The surface that this nanobody covers on its target, a bacterial cupin type-2 domain-containing protein, is assembled from parts far apart in sequence. A strand near the start of the chain lies beside a proline-rich loop near its end, and a short loop from the middle borders them. Much of the patch is nonpolar, with charged side chains and backbone groups available among the rings and methyl groups.

The target sequence is: MRKFIALGVIAAGFSTHSLHAATRVTPLTAHDLQGIPGKEGAMLTVDYGPGDSDPIHKHNASVFVYVLKGSVIMQVKGGVPVTLKEGQTFFEGPDDIHLVGRNASQTEPARFLAFFVKNKTAPFVSPAN

The starting nanobody is: QVQLVESGGGLVQAGGSLRLSCAASGITSSIFEIGWYRQAPGKERELVAGIISFTGGTYYADSVKGRFTISRDNAKNTVYLQMNSLKPEDTAVYYCAATTIYSLVPFYWGQGTQVTVSS

Predicted complex (target, then binder):
């Protein structure tokens, strides 16, 4: 059995999928909002691998976005797409449909913080279709 | 990847009770939200109840509050919907649905279970 180089097989076998950064949601914290009965605040981060995007969706929440790394493109229905770099922010309200949420780069990862203010009895994400 | 299988649907008289089960399999530790939607003939699919894994919070549609209770058995990877005081208006196909930490969208859906409430 002569397969030239073991390295060639390893590179072909693994380089296609396992090392690619993928979209990942990381919950951070959540608290009842004192003085606002029935509301909670919740924070999470979203990591986009290169070229990652979200399908169309909506939140039953006010959502504040802060870009931590790289660059993302965000658009709500009826608005224009906005390219956000590190330190820039975006907002979407409870009735907004999130049309575009994606990494602006095909080669570099991105990360953003999302802060939700929502009814405790509402889901974080709802289908928009 | 997560797969969802509903069971426990059937025919019941108004005022009766029924318990639905949703068995989850696959990478179930990745589930972010899981719960129930329903669709009556000629109507759009609507939220019924759910559980948010991150916060432990539960949610209910106004039309079912006080009558339906959602619960979870983590050891069996199963979510239950206890439906009490059933009304003819509760007649629908009930779907289990989930999102994961790998994507909050799209939803993973079960195939549905029919609930029919006779007057």
């Amino acid at each position: 059995m002569r397969k030239f180089i073991a390295l060639g097989v390893i590179a072909a076998g693994f380089s296609t999928h396992s090392l690619h950064a993928a979209t990942r949601v990381t919950p951070l914290t959540a608290h009842d909002l004192q003085g606002i009965p029935g509301k909670e605040g919740a924070m999470l981060t979203v990591d986009y691998g290169p070229g990652d995007s979200d399908p169309i969706h909506k939140h039953n929440a006010s959502v504040f976005v802060y870009v931590l790394k790289g660059s993302v493109i965000m658009q709500v229905k009826g608005g224009v797409p906005v390219t956000l770099k590190e330190g820039q922010t975006f907002f979407e309200g409870p009735d907004d449909i999130h049309l575009v949420g994606r990494n602006a780069s095909q080669t570099e990862p991105a990360r953003f913080l999302a802060f939700f203010v929502k009814n405790k009895t509402a889901p974080f994400v709802s289908p928009a279709n | 990847q997560v797969q969802l299988v509903e069971s426990g649907g059937g025919l019941v008289q108004a005022g009766g009770s029924l318990r639905l089960s949703c068995a989850a399999s696959g990478i179930t530790s990745s589930i972010f939200e899981i719960g129930w939607y329903r669709q009556a003939p000629g109507k759009e699919r609507e939220l019924v109840a759910g559980i948010i894994s991150f916060t432990g919070g539960t949610y209910y549609a106004d039309s079912v509050k006080g009558r339906f209770t959602i619960s979870r058995d983590n050891a069996k990877n199963t979510v239950y919907l206890q439906m009490n005081s059933l009304k003819p208006e509760d007649t629908a196909v009930y779907y289990c649905a989930a999102t994961t930490i790998y994507s909050l969208v799209p939803f993973y859906w079960g195939q549905g279970t029919q609930v029919t409430v006779s007057s």

All structures and outcomes here are computed predictions, and none has been tested in the laboratory. Residues are numbered sequentially along each chain, without an antibody numbering scheme. Each step mutates the running best, which at first is the starting nanobody.

The first step combines T58S and Y102L. Binder Thr58, in CDR2, grazes target Lys120 and Thr121, while Tyr102, in CDR3, rests against target Arg24. Predicted affinity following the pair, with the running best as reference, decreases. The variant cannot be placed reliably on the target. Leucine may be a poorer partner for arginine than an aromatic ring, but the two mutations are not separated, and both are dropped.

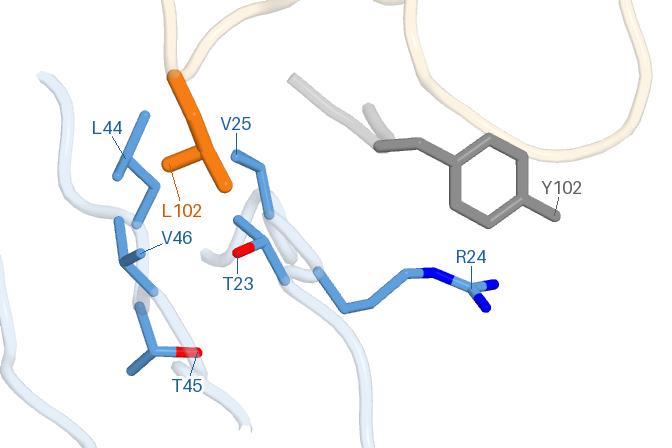
Y102L laid onto the earlier pose near target Arg24 and Val25, with the old side chain gray, the new one orange and target residues blue. Here and below, any dashes link polar atoms that lie close in one sampled model; the discussion ignores those that don't recur across predictions.

The next change to the binder is F54Y, in CDR2, where the phenyl ring lies along the target strand from Pro27 to Ala30. The predicted outcome for binding is a steep decline, with no dependable pose. Tyrosine adds only a hydroxyl, so the site may have little room or no good partner for a polar tip. Phe54 stays.

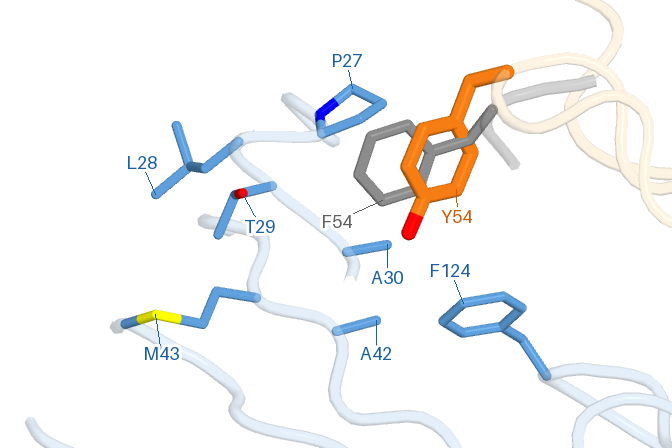
F54Y laid onto the earlier pose beside target Pro27, Leu28, Thr29 and Ala30.

I52Y and F107H come together. Binder Ile52, in CDR2, touches target Phe124, and Phe107, in CDR3, covers target Val125, Ser126 and Pro127. The modelled outcome for engagement of the target is a large loss, and the binding arrangement becomes uncertain. Tyrosine could crowd Phe124, or the more polar histidine could cover the loop poorly. Neither is kept.

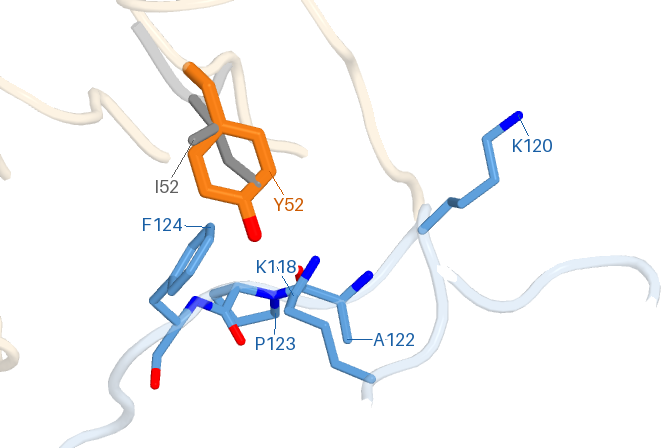
I52Y laid onto the earlier pose near target Ala122, Pro123 and Phe124.

F54S returns to the binder ring that spans target Pro27 to Ala30. Predicted affinity decreases sharply, and again no trustworthy pose emerges. Serine is small and polar, and presumably leaves that stretch of strand uncovered. The mutation is discarded.

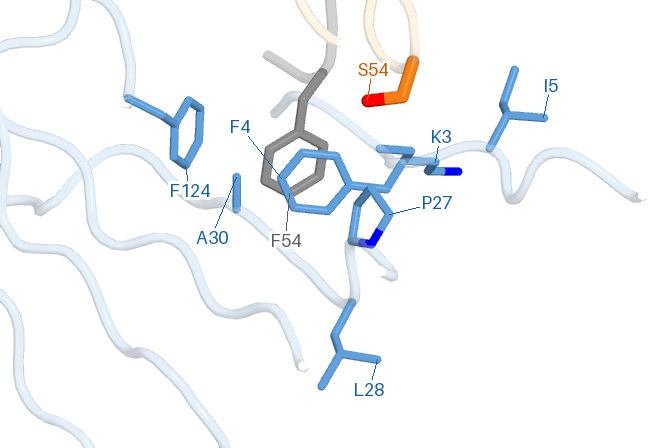
F54S shown with target Pro27, Leu28, Ala30 and Phe124.

The binder next receives I101V, in CDR3. Ile101 leans on target Arg24, and its backbone hydrogen-bonds to that of target Val25. The computed outcome for binding is essentially no change. Valine preserves both interactions and also touches Val25. A bond between backbones can plausibly survive a shorter side chain, but with nothing gained, Ile101 remains.

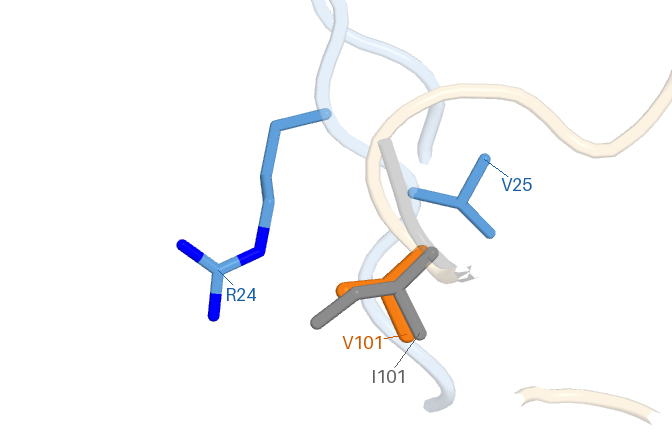
I101V beside target Arg24 and Val25.

L104I alters a CDR3 leucine that contacts target Val25 and Val125. The predicted outcome for engagement is about the same as before. Isoleucine reaches the same valines, which suggests that the position of the branch matters little here. The running best keeps Leu104.

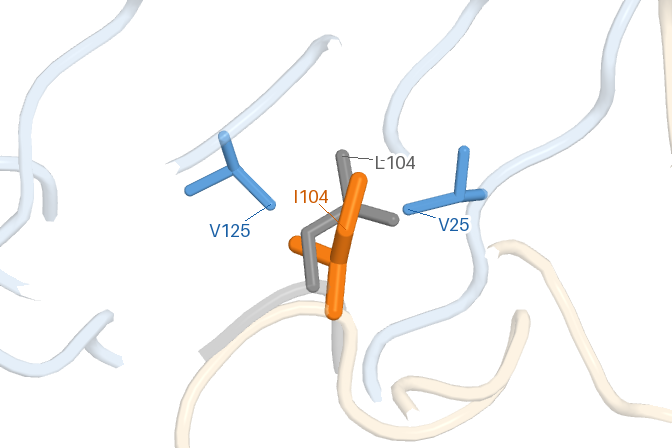
L104I with target Val25 and Val125.

The following step pairs E33K with Y59W. Binder Glu33, in CDR1, sits against target Pro123 and Phe124 and hydrogen-bonds to the backbone of the latter. Tyr59, in CDR2, lies along target Thr121, Ala122 and Pro123. Affinity is predicted to decrease greatly, and the complex has no reliable arrangement. A long, positive lysine might disrupt the backbone bond, and tryptophan might be too bulky, but their effects cannot be told apart. Both are set aside.

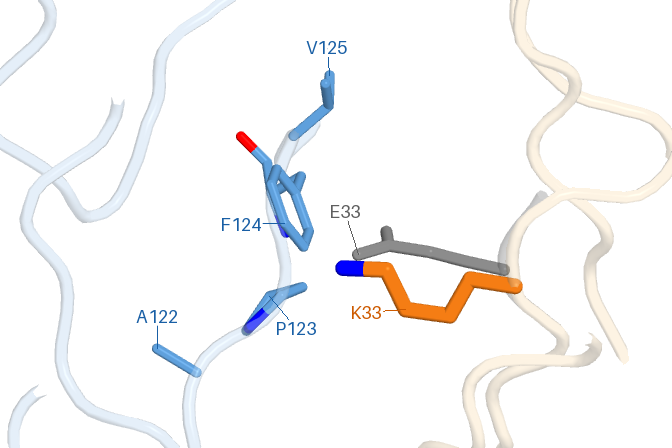
E33K laid onto the earlier pose beside target Pro123, Phe124 and Val125.

Two binder side chains are then shortened by I52V and V105A. Ile52 meets target Phe124, and Val105, in CDR3, meets target Pro55 and His57. The predicted outcome for binding is an improvement. Both smaller residues keep their partners, and binder Glu33 gains a hydrogen bond to the backbone of target Val125, although binder Thr55 loses touch with Phe124. Less bulk may let the surfaces settle into a better fit. The pair enters the running best, with the credit undivided.

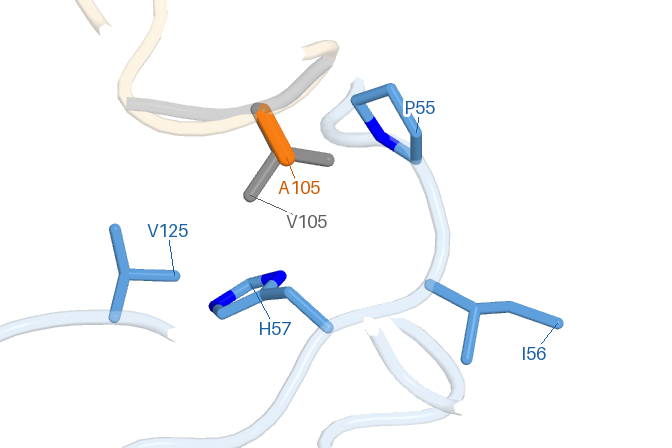
V105A near target Pro55, Ile56 and His57.

F54L is made in this updated binder, whose Phe54 contacts target Pro27 and Ala30. The expected outcome for engagement is a severe loss, without a credible pose. Leucine is nonpolar too, so hydrophobicity alone seems insufficient, and the breadth of a flat ring probably matters. Phe54 is retained.

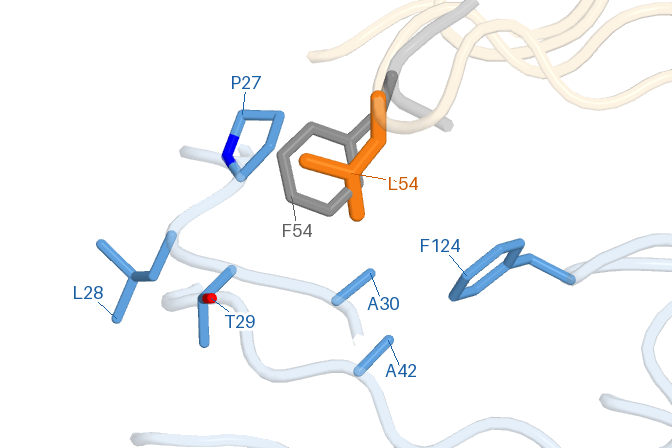
F54L beside target Pro27, Thr29 and Ala30.

F54Y is now tried in the same background, again replacing the ring that touches target Pro27 and Ala30. Modelled affinity, relative to the running best, decreases. This time a pose is obtained, in which tyrosine keeps Pro27, gives up Ala30 and meets target Phe124. The hydroxyl may push the ring from its seat. Together with serine and leucine, the result points to a site that wants both an aromatic shape and a nonpolar edge, and the mutation is dropped.

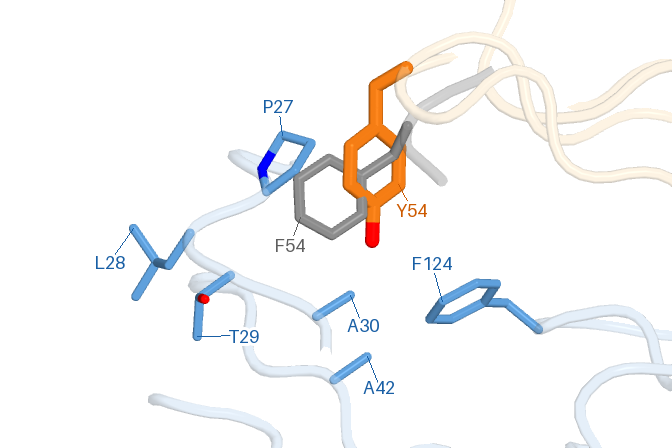
F54Y among target Pro27, Ala30 and Phe124.

Another change is made in CDR2: Y59I, at the tyrosine lining target Thr121, Ala122 and Pro123. The predicted outcome for binding is a decline. Isoleucine still reaches Thr121 and Pro123 but misses Ala122, and the binder shifts on the target. The tyrosine ring probably steadies the pose by lying along this loop, and it stays.

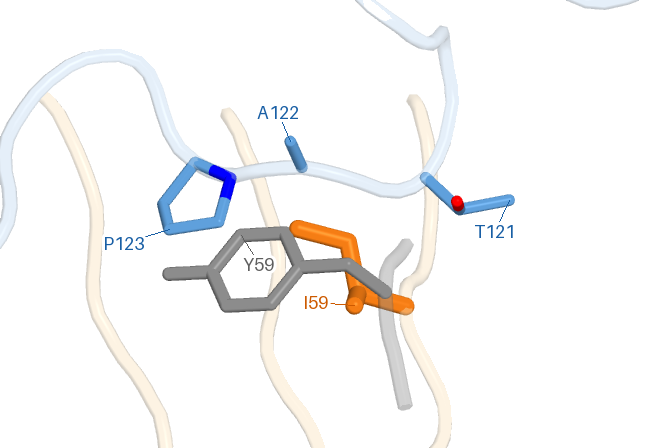
Y59I with target Thr121, Ala122 and Pro123.

E33Q replaces the binder carboxylate that sits by target Pro123 and Phe124 and bonds to the backbone of Phe124 and Val125. The computed outcome for engagement is an improvement. Glutamine keeps those hydrogen bonds and the Pro123 contact. It no longer presses on Phe124, which binder Thr55 touches once more. A neutral amide is likely less costly than a charge to bury beside nonpolar residues, and it can donate hydrogen bonds as well as accept them. Gln33 is carried forward.

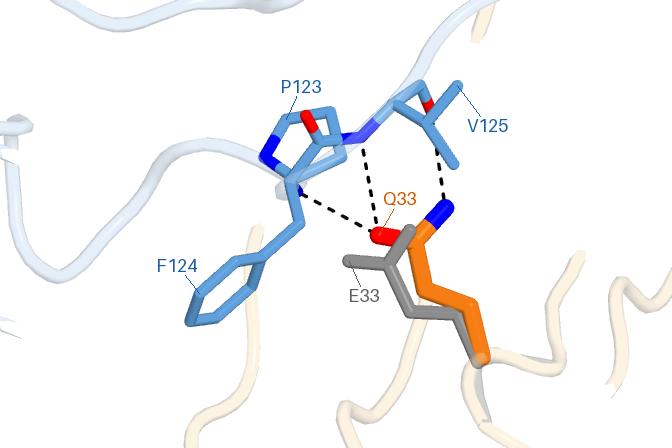
E33Q beside target Pro123, Phe124 and Val125, with the old binder laid onto the new pose.

P106K exchanges a CDR3 proline that rests on target Pro55. Predicted affinity following this mutation increases greatly. The lysine only brushes Pro55, while its binder neighbor Ala105 gains contact with target Asp54. These contacts hardly explain so large an effect. Removing proline may free the loop to adjust, and a positive charge may suit the vicinity of Asp54, though no salt bridge is seen. Lys106 joins the running best.

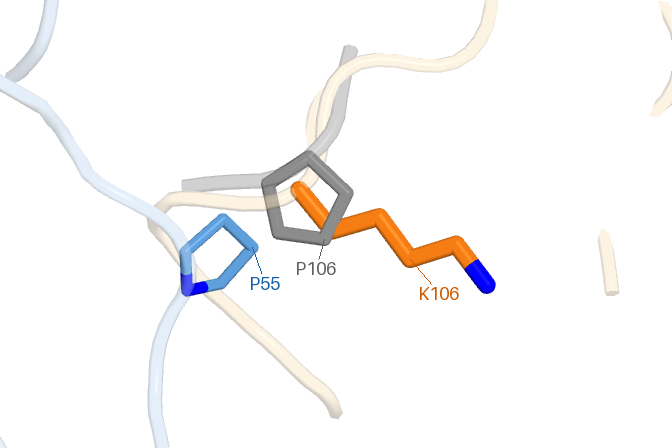
P106K next to target Pro55.

The binder then takes Q33E and V52I, which restore two starting residues. Gln33 touches target Pro123 and bonds to the backbone of Phe124 and Val125, while Val52 contacts Phe124. The modelled outcome for binding is a decline. Both restored side chains lie against Phe124, but the bond to Val125 disappears, and binder Phe32 loses contact with target Leu44. This agrees with the earlier preference for glutamine, though it leaves the separate effect of position 52 unknown. Gln33 and Val52 remain.

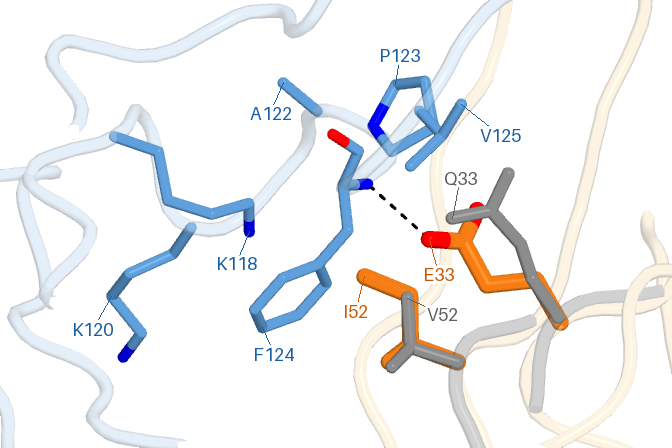
Q33E and V52I around target Pro123, Phe124 and Val125.

Y102E and L104G are made together in CDR3, where Tyr102 rests on target Arg24 and Leu104 on target Val25 and Val125. The predicted outcome for engagement is an improvement. Glu102 forms a salt bridge with Arg24, and Gly104 only skims target Thr23, Val25 and Asp54. Binder Ala105 gains a hydrogen bond from its backbone to Asp54, while Ile101 no longer leans on Val25. Charge pairing and a more pliable loop could each contribute, and both mutations are adopted.

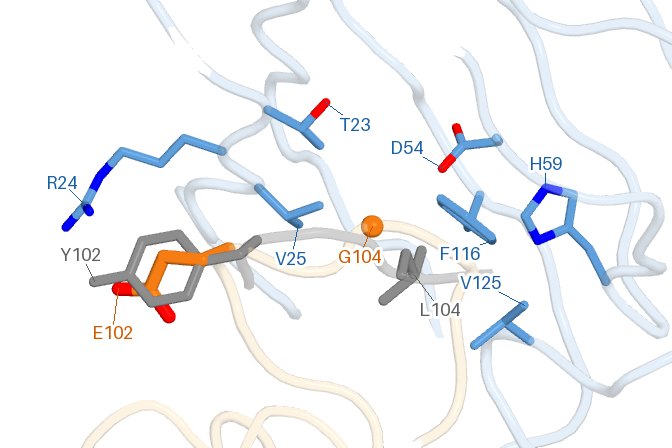
L104G and Y102E near target Thr23, Arg24, Val25 and Asp54.

I101T changes a binder residue now engaged through its backbone hydrogen bond to target Val25. Affinity is predicted to be maintained. Threonine keeps the bond, as valine did, which supports the view that the main chain does the work here. Ile101 is left in place.

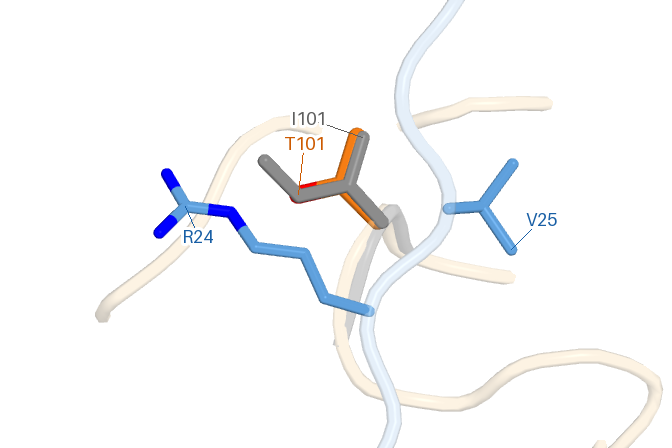
I101T beside target Arg24 and Val25.

The best design overall carries E33Q, I52V, Y102E, L104G, V105A and P106K. It is predicted to bind far better than the starting nanobody, and its interface is modelled with confidence.

Its sequence is: QVQLVESGGGLVQAGGSLRLSCAASGITSSIFQIGWYRQAPGKERELVAGIVSFTGGTYYADSVKGRFTISRDNAKNTVYLQMNSLKPEDTAVYYCAATTIESGAKFYWGQGTQVTVSS

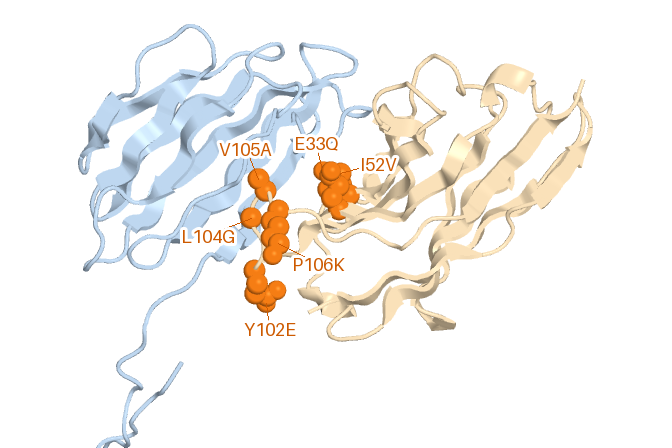
The whole final complex, with the target pale blue, the binder pale orange and the side chains that differ from the start as orange spheres.

The predictions favor a binder that lays aromatic rings over the target's nonpolar strand and proline-rich loop. The clearest requirement is phenylalanine at binder position 54, against target Pro27, Thr29, Ala30 and Phe124. Tyr59 is preferred to isoleucine along target Thr121 to Pro123. Binder Phe32 covers target Val25, Pro27, Leu44 and Phe124, while Phe107 and the framework residues Tyr37 and Trp109 gather around target Pro127, although none of these is tested alone. Between the rings, a neutral amide at binder position 33 is favored for bonding to the backbone of target Phe124 and Val125.

In CDR3, the predictions favor lysine over proline at position 106 and accept isoleucine, valine or threonine at 101, where the backbone bonds to target Val25. An acid at 102 facing target Arg24 is favored together with glycine at 104, as is alanine at 105 together with valine at 52. The changes they argue against are tyrosine, serine or leucine at 54, isoleucine at 59 and a charge at 33. Bulkier rings at 52 and 59 also call for caution, though each is tried only alongside another mutation.